# Fitting a nanobody to a greasy patch with acidic edges

Exposed hydrophobic side chains favor being covered, while acidic groups and bare backbone need polar partners to replace the water they lose. This site on a DUF551 domain-containing protein from Hafniaceae asks a binder to meet both demands at once.

Target sequence: MEIVMTSREGWIKCSERMPEVDGGYLCWDGRYVSTYLFLFGSWQANRLLAQIITHWQPLPEPPTGEQ

Starting nanobody (VHH): EVQLLESGGGLVQAGDSLRLSCAASGRTLSNYAVGWFRQAPGKEREFVAAILVSTGETYYADSVKGRFTISRDNAKNTVYLQMNSLKPEDTAIYYCAAARLAFSYSEDYYKRELYWGQGTQVTVSS

Structure prediction before any mutation:
């Protein structure tokens, strides 16, 4: 029997902490998951969209292996 | 282990231009973003402009769009801020900062690499 490890949901609330490393992140705006750059303390999105991003997490690693 | 040295500041009159330089040493900045920030007396430090060194993509604060241009010279490991049509409210100490960008690999997100220069004074008189 193969053990399938369930990863914990990796979403982090912007109200709890913001990214400490600049780069690309998955972001949740209450309706869509999208990718945005976090750069020098702020999301690189239009001003309204940046205000409604509530959660973030690091980008997933790329697919493993060739097929 | 990256050191940043700003230069090019000075005293100018409103309407003049200045070009600031941020020269990096220690390593190349190919996977970094470089930004300029400024801090006027009694105010918080504010973002001015940034460039992604590998792609050349640029970002500007609304207050400087159309007047300032950020650029890079990768051969010289240097980023520039061209400041045109300067106004007295542009008076500040200008700092450059370099941040390594994380995108695809999980270990990239664990180690913050953020470096700051010591700043260069820009004074714009009326």
């Amino acid at each position: 029997m193969e053990i399938v490890m369930t990863s914990r949901e990796g979403w982090i609330k912007c109200s709890e902490r913001m990214p400490e490393v600049d780069g690309g992140y998955l972001c949740w705006d209450g309706r869509y998951v999208s990718t945005y750059l976090f750069l020098f303390g702020s999301w690189q999105a239009n001003r309204l969209l940046a205000q409604i991003i509530t959660h973030w997490q690091p980008l997933p690693e790329p697919p493993t292996g060739e097929q | 282990e990256v050191q940043l040295l700003e230069s090019g500041g000075g005293l100018v009159q409103a309407g003049d231009s200045l070009r600031l330089s941020c020269a990096a040493s220690g390593r190349t900045l190919s996977n970094y973003a470089v930004g300029w920030f400024r801090q006027a007396p009694g105010k918080e430090r504010e973002f001015v402009a940034a460039i992604l060194v590998s792609t050349g993509e640029t970002y500007y604060a609304d207050s400087v769009k159309g007047r300032f241009t950020i650029s890079r010279d990768n051969a010289k490991n240097t980023v520039y801020l061209q400041m045109n049509s300067l106004k007295p409210e542009d008076t500040a100490i200008y700092y450059c900062a370099a941040a390594r960008l994380a995108f695809s690999y999980s270990e990239d997100y664990y180690k913050r690499e953020l470096y700051w220069g010591q700043g260069t004074q820009v004074t714009v008189s009326s």

Every structure and binding effect here is computed, not measured. Numbering runs sequentially along each chain, without an antibody scheme, and residues belong to the nanobody unless assigned to the target. Each step modifies the reference, the best design so far, and is compared with it.

## 1. What does Y59A/R100H do?

Predicted affinity decreases sharply. Tyr59 in CDR2 rests against the target's Leu37, Leu39 and Gln44, while Arg100 in CDR3 only grazes target Val21 and Asp22. The variant cannot be placed reliably. Losing the ring's hydrophobic cover is a plausible cause, though the two changes are not separated.

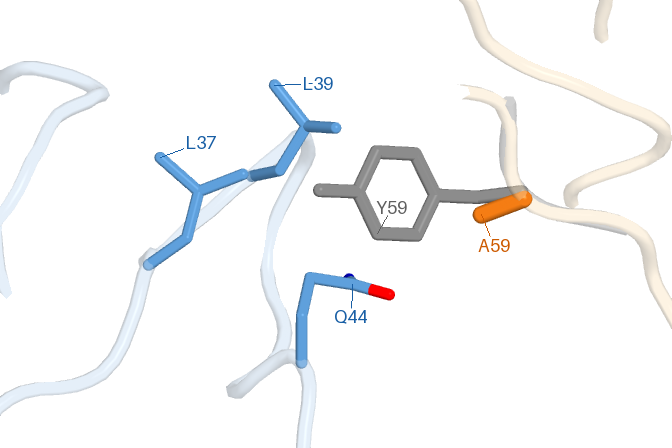
Y59A overlaid on the reference pose, with the old side chain gray, the new one orange, and target Leu37, Leu39 and Gln44 blue. Throughout, dashed lines are the polar contacts of just the one model drawn; the text follows the consensus of the predictions, so the two can differ.

## 2. How does F103W/Y110D fare?

Predicted affinity holds about level, and the reference stays. In CDR3, Phe103 lies against the target's Gly24 and Leu37; tryptophan keeps the Gly24 contact, so its larger ring seems to fit without adding anything. Neither tyrosine nor aspartate at 110 engages the target steadily.

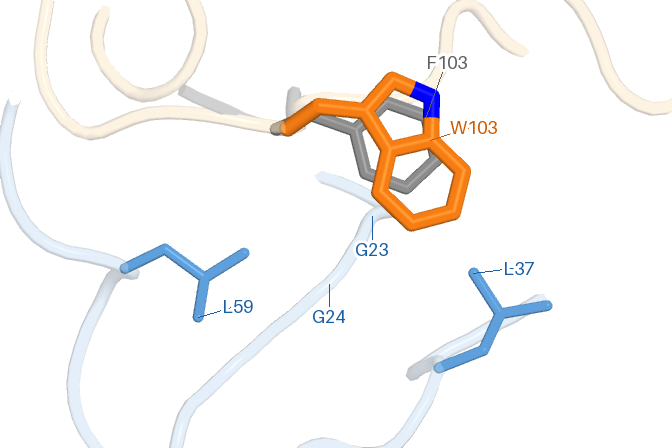
F103W beside target Gly23, Gly24, Leu37 and Leu59.

## 3. What comes of F103Q/S106R/Y109F?

The result is a decrease in predicted affinity. In the reference, Ser106 hydrogen-bonds to target Glu61, and Tyr109 to the backbone of target Gly24 and Leu59. The new contacts are uncertain, but both hydroxyls and the Phe103 ring are gone, and an arginine near target Glu61 apparently does not compensate.

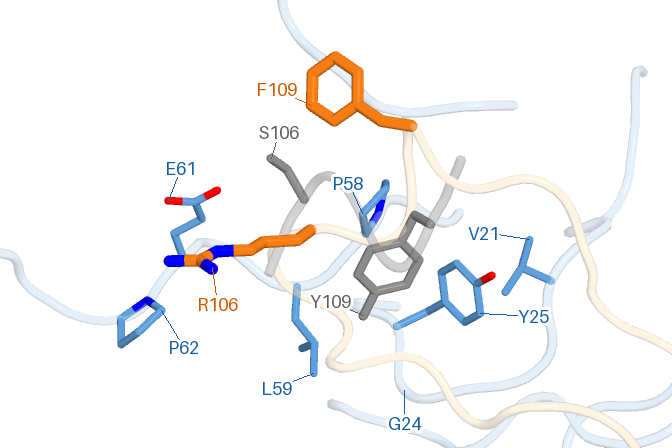
Y109F and S106R on the reference pose, with target residues including Gly24, Leu59 and Glu61.

## 4. What about A33E/Y105L?

Predicted affinity falls steeply. Ala33 in CDR1 sits at the edge of the target's Leu39 and Phe40, and Tyr105 leans on target Pro62. No dependable arrangement emerges for the variant. A carboxylate beside those greasy residues may be costly, since they cannot replace its water.

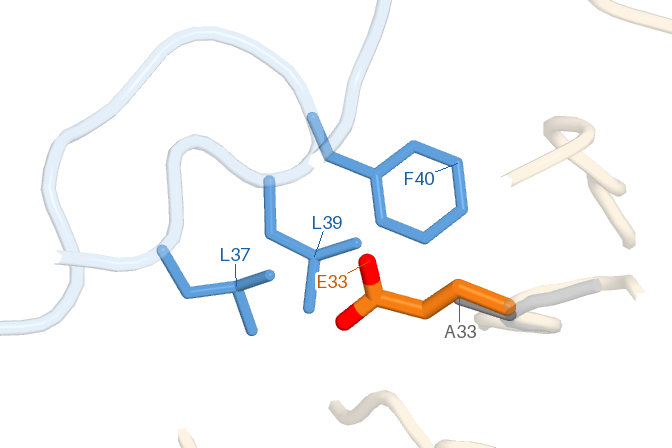
A33E on the reference pose, near target Leu37, Leu39 and Phe40.

## 5. Where does S104H/Y105N/S106H lead?

It leaves predicted affinity about the same, and is not kept. His104, like the serine, skims target residues Leu59 to Pro62, while Asn105 gives up the contact with target Pro62. His106 trades serine's hydrogen bonding for a bond to the target's Leu59 backbone and packing against its Pro60 and Glu61. Losses and gains may cancel.

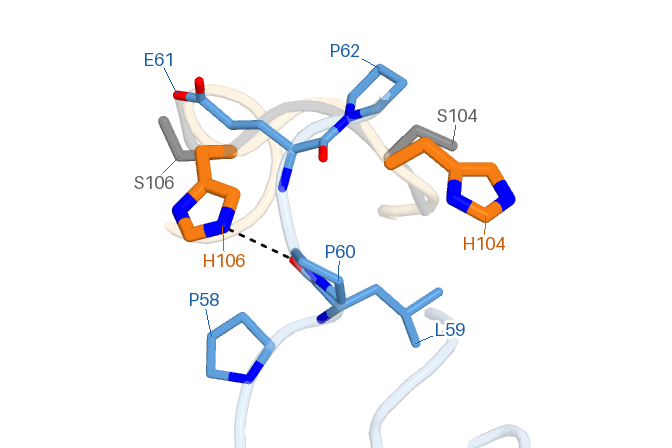
S106H and S104H along target residues Pro58 to Pro62.

## 6. What is the effect of R100A/S106G?

A large decrease in predicted affinity follows, with no trustworthy model of the complex. Glycine lacks the hydroxyl that Ser106 offers target Glu61, and may loosen CDR3. Arg100 hardly meets the target, so its contacts do not explain any share it has in the loss.

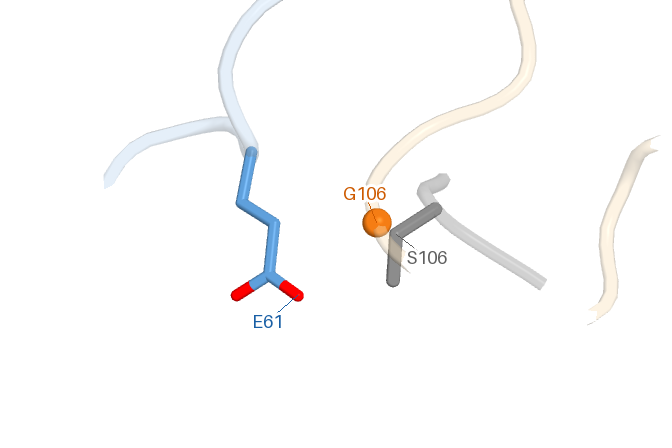
S106G beside target Glu61.

## 7. How does A102T/F103Y compare?

Predicted affinity decreases. Ala102 pairs its backbone with that of target Asp22 and Gly24. A branched threonine could disturb this close approach, or the new hydroxyl at 103 could sit poorly near target Leu37. The variant's position is too uncertain to tell.

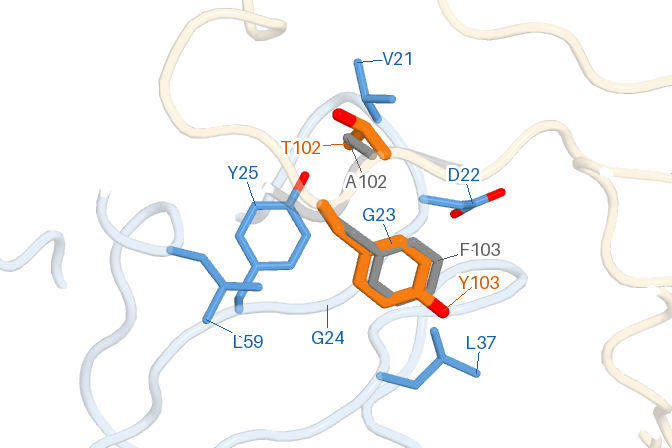
A102T and F103Y with target Val21 to Tyr25, Leu37 and Leu59.

## 8. What happens with Y59A/F103I?

This pair lowers predicted affinity greatly. Tyr59 and Phe103 both cover target Leu37, and without their rings the nanobody finds no convincing placement. The smaller replacements probably leave that hydrophobic surface poorly covered.

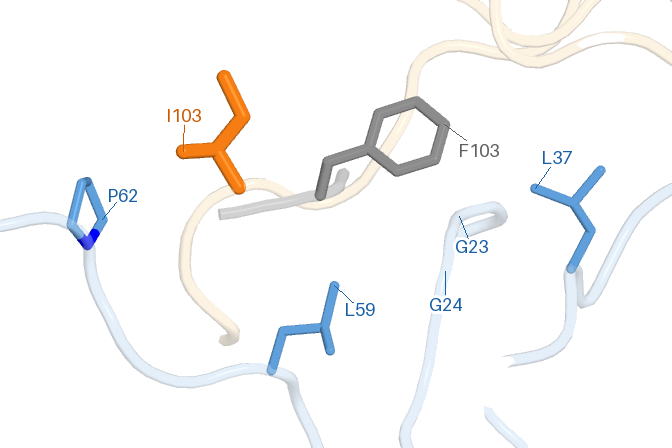
F103I among target Gly23, Gly24, Leu37, Leu59 and Pro62.

## 9. What does A99E/F103Q bring?

Predicted affinity goes down. Ala99 nestles against the target's Asp22 and Phe40, so glutamate would put a negative charge beside an acid and a nonpolar ring. Glutamine also removes the aromatic surface at 103. Either could matter, and the new contacts are unresolved.

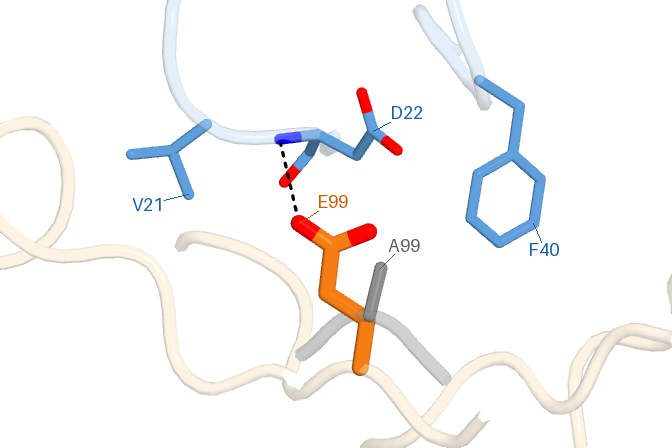
A99E near target Val21, Asp22 and Phe40.

## 10. How does E57D/Y110N turn out?

Predicted affinity is essentially unchanged, so the reference stands. Neither position holds a steady contact with the target before or after, which probably explains the tolerance.

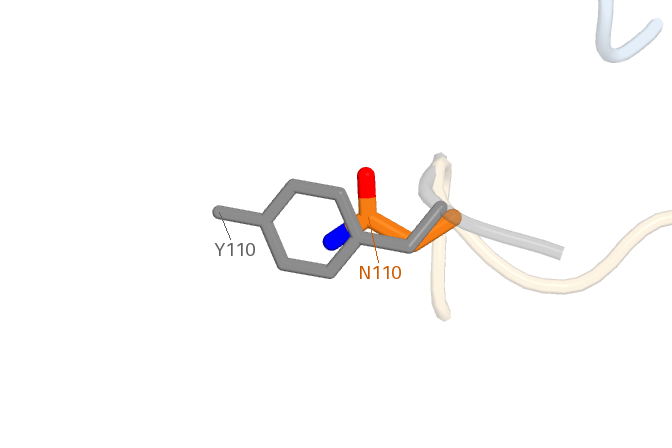
Y110N, with no target residue close enough to draw.

## 11. What follows from V34E/S106N/E107K?

Predicted affinity drops. Glu107 lies near target Glu61, so reversing its charge looks attractive. However, Ser106, which bonds to that glutamate, changes too, and Val34, only marginally touching target Phe40, becomes charged, possibly unsettling the fold. With no reliable geometry for the trio, lysine's own effect is unknown.

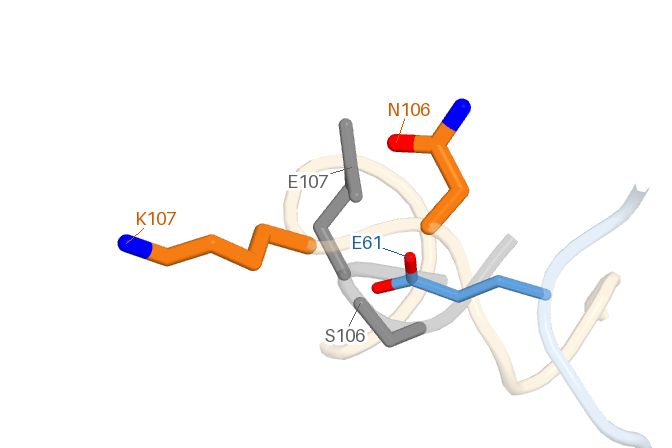
S106N and E107K beside target Glu61.

## 12. What about G35Y/D108S/K111L?

The decrease in predicted affinity is large. Gly35 just reaches target Phe40, and Asp108 and Lys111 brush target Val21, so there is little direct contact to lose. The variant's placement is unclear, but tyrosine may fill space that the target's Phe40 needs.

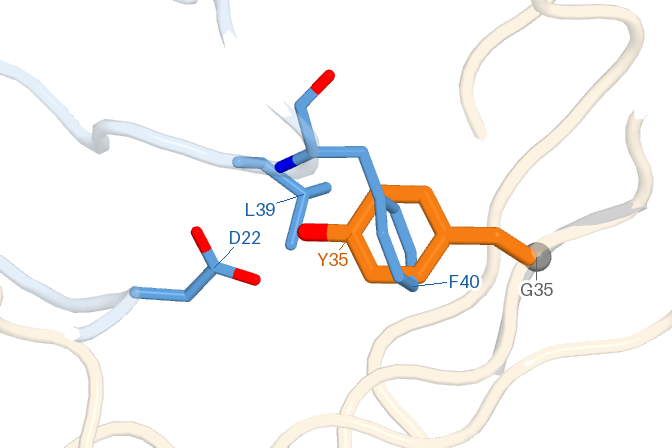
G35Y on the reference pose, near target Asp22, Leu39 and Phe40.

## 13. What does Y109F/K111N do?

It decreases predicted affinity and leaves the binding geometry in doubt. Phenylalanine could still lie against the target's Tyr25 and Pro58, as Tyr109 does, but has no hydroxyl to bond with the target backbone. Since Lys111 is peripheral, that hydroxyl is the likelier explanation, though it is not tested alone.

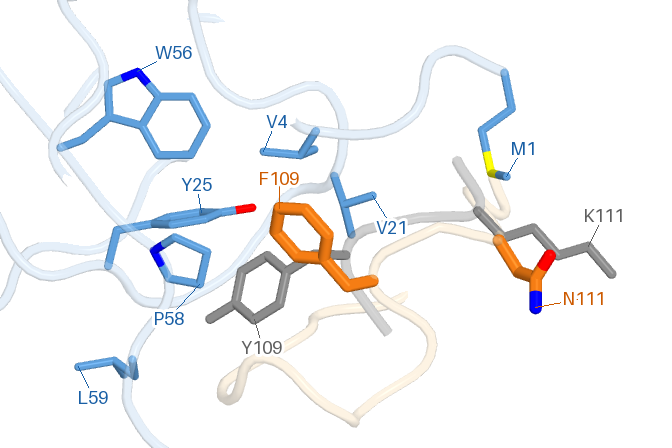
Y109F and K111N with target residues including Val21, Tyr25, Pro58 and Leu59.

## 14. How does L101I/F103L fare?

Predicted affinity declines. Leu101 fits against target Asp22 and Gly23, and Phe103 against target Gly24 and Leu37. The replacements have no well-defined contacts despite remaining hydrophobic, suggesting that shape matters over this glycine stretch.

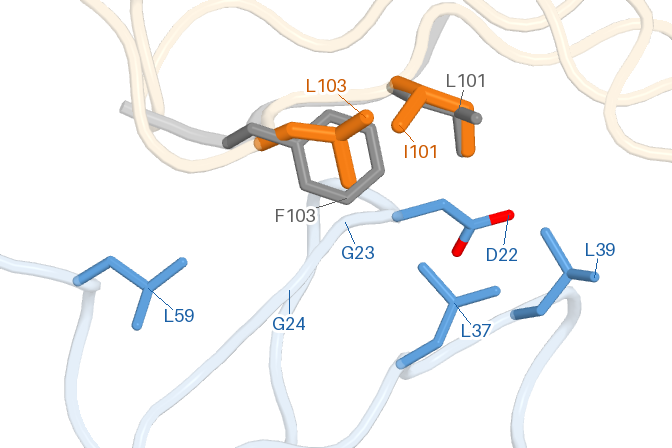
L101I and F103L with target residues including Asp22, Gly23, Gly24 and Leu37.

## 15. Where does A33F/Y59E/S106H lead?

Predicted affinity plunges, and the complex cannot be modelled with confidence. Glutamate puts a charge where Tyr59 covers the target's leucines, and Phe33 may crowd target Leu39 and Phe40. His106, tolerated in step 5, is a less likely cause.

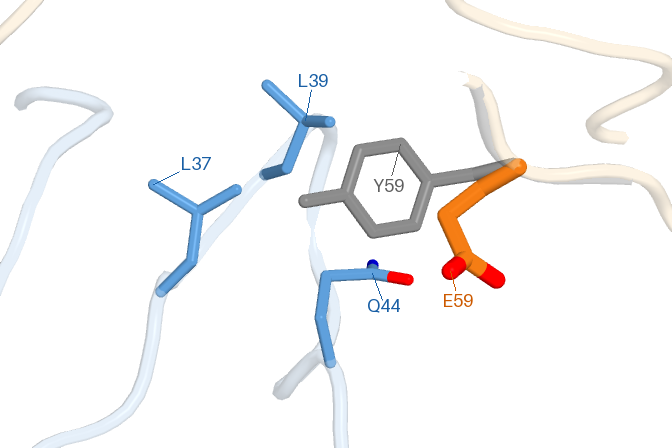
Y59E on the reference pose, facing target Leu37, Leu39 and Gln44.

## 16. What comes of A50L/Y109W/R112K?

Together they cut predicted affinity sharply. Ala50 directly abuts target Phe40, where leucine may be too big. Tryptophan cannot reproduce Tyr109's hydroxyl, and lysine may lose Arg112's hydrogen bond to the target's Glu20 backbone. No dependable structure distinguishes these possibilities.

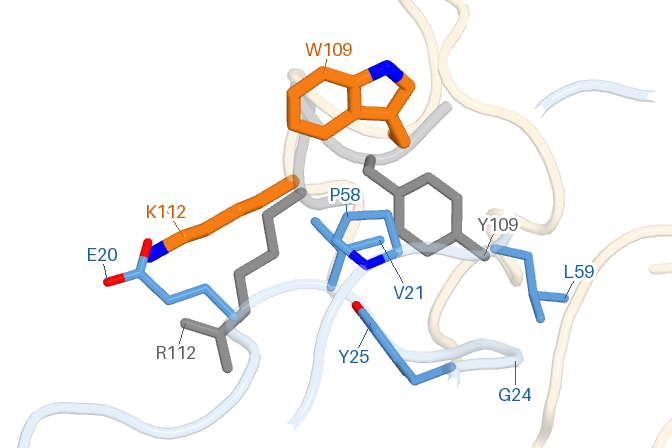
Y109W and R112K on the reference pose, with target residues including Glu20, Gly24, Tyr25 and Leu59.

## 17. How does G35S/Y59D/A102Y compare?

Predicted affinity is far lower. Aspartate replaces Tyr59's broad contact with a short, charged group, while the other changes add bulk near target Phe40 and where Ala102 pairs with the target backbone. Any of these could contribute, and the variant's placement is unsettled.

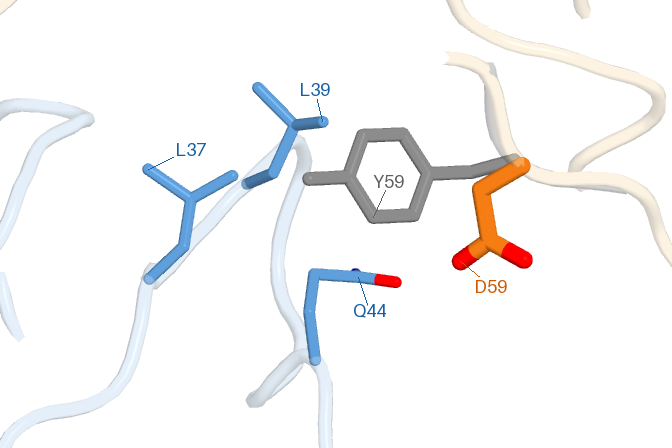
Y59D on the reference pose, facing target Leu37, Leu39 and Gln44.

## 18. What happens with A99T/Y105P?

Predicted affinity increases greatly, and this variant becomes the reference. Thr99 keeps alanine's packing against the target's Asp22 and Phe40 and adds a hydrogen bond to that aspartate. With a hydroxyl and a methyl group, threonine suits a spot between an acid and a ring.

Pro105 settles against target Pro60 and Glu61, where tyrosine met target Pro62, and may also stiffen CDR3. Both changes are plausible contributors, and neither is isolated.

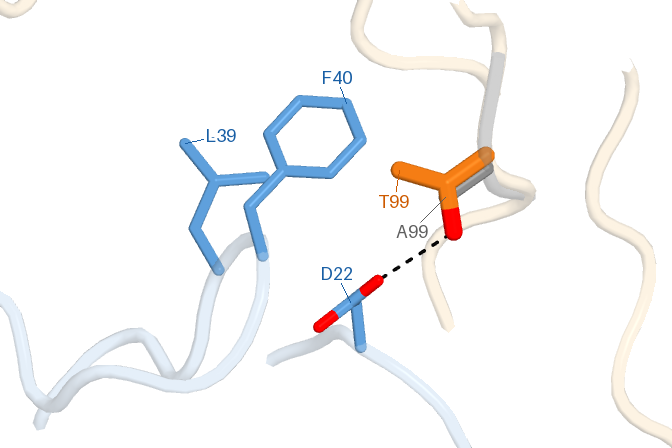
A99T beside target Asp22, Leu39 and Phe40.

## 19. What is the effect of E107D/Y110R/R112K?

Predicted affinity increases, and these changes are carried forward too. In the updated reference, Glu107 has no steady target contact, and Asp107 gains none. Tyr110 grazes target Val21 and Pro58, and Arg110 only the former. Arg112 by now merely brushes target Glu20 and Val21, as does Lys112. Elsewhere, framework Asp62 loses its salt bridge to target Arg47.

These contacts do not explain the gain, although extra positive charge near an acidic site might help.

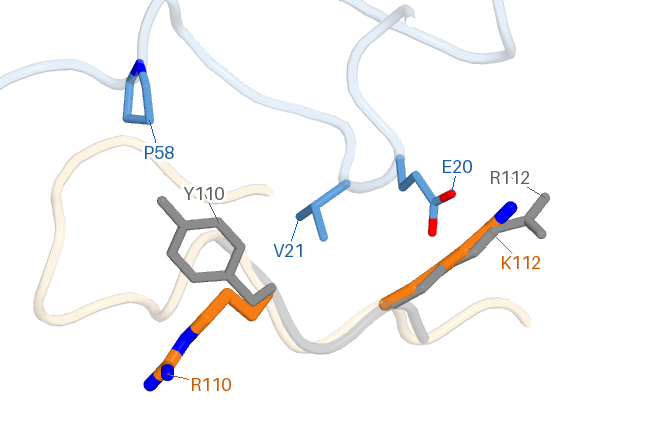
Y110R and R112K near target Glu20, Val21 and Pro58.

## What does this target want from a binder?

The best design carries A99T/Y105P/E107D/Y110R/R112K. Its predicted affinity is far above that of the starting nanobody, and its interface is modelled with moderate confidence.

Final sequence: EVQLLESGGGLVQAGDSLRLSCAASGRTLSNYAVGWFRQAPGKEREFVAAILVSTGETYYADSVKGRFTISRDNAKNTVYLQMNSLKPEDTAIYYCAATRLAFSPSDDYRKKELYWGQGTQVTVSS

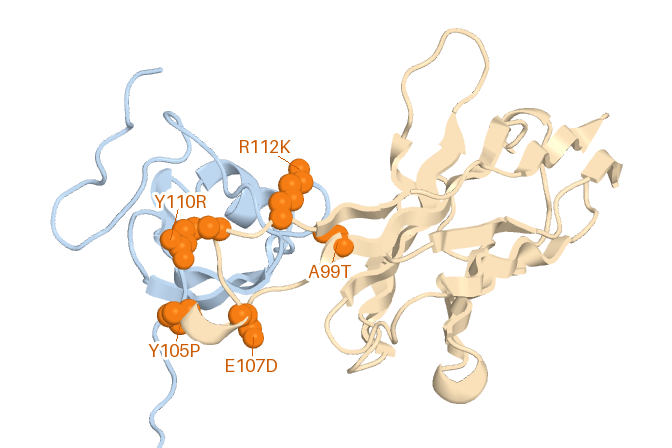
The final complex, with the target pale blue, the nanobody pale orange and the changed side chains as orange spheres.

The predictions favor a close hydrophobic fit. Phe37, Ala50, Ala97 and Thr99 surround the target's Phe40, while Leu52, Tyr59 and Phe103 cover its Leu37. Every variant lacking Tyr59 fares far worse, though always alongside other changes. Position 103 appears to prefer phenylalanine or tryptophan.

Around that patch, they favor well-placed hydrogen bonds: threonine at 99 for target Asp22, serine at 106 for target Glu61, and tyrosine at 109 for the target backbone. Small Ala102 supplies backbone pairing, with Leu101 packed beside it, and proline at 105 fits the target's Pro60 and Glu61. Positions with little contact, such as 57 and 110, allow more freedom.

The predictions argue against bulk at 33, 35, 50 and 102, acids at 33, 59 and 99, and removing the hydroxyl at 109. Because all of these changes come in combinations, each warning remains an inference.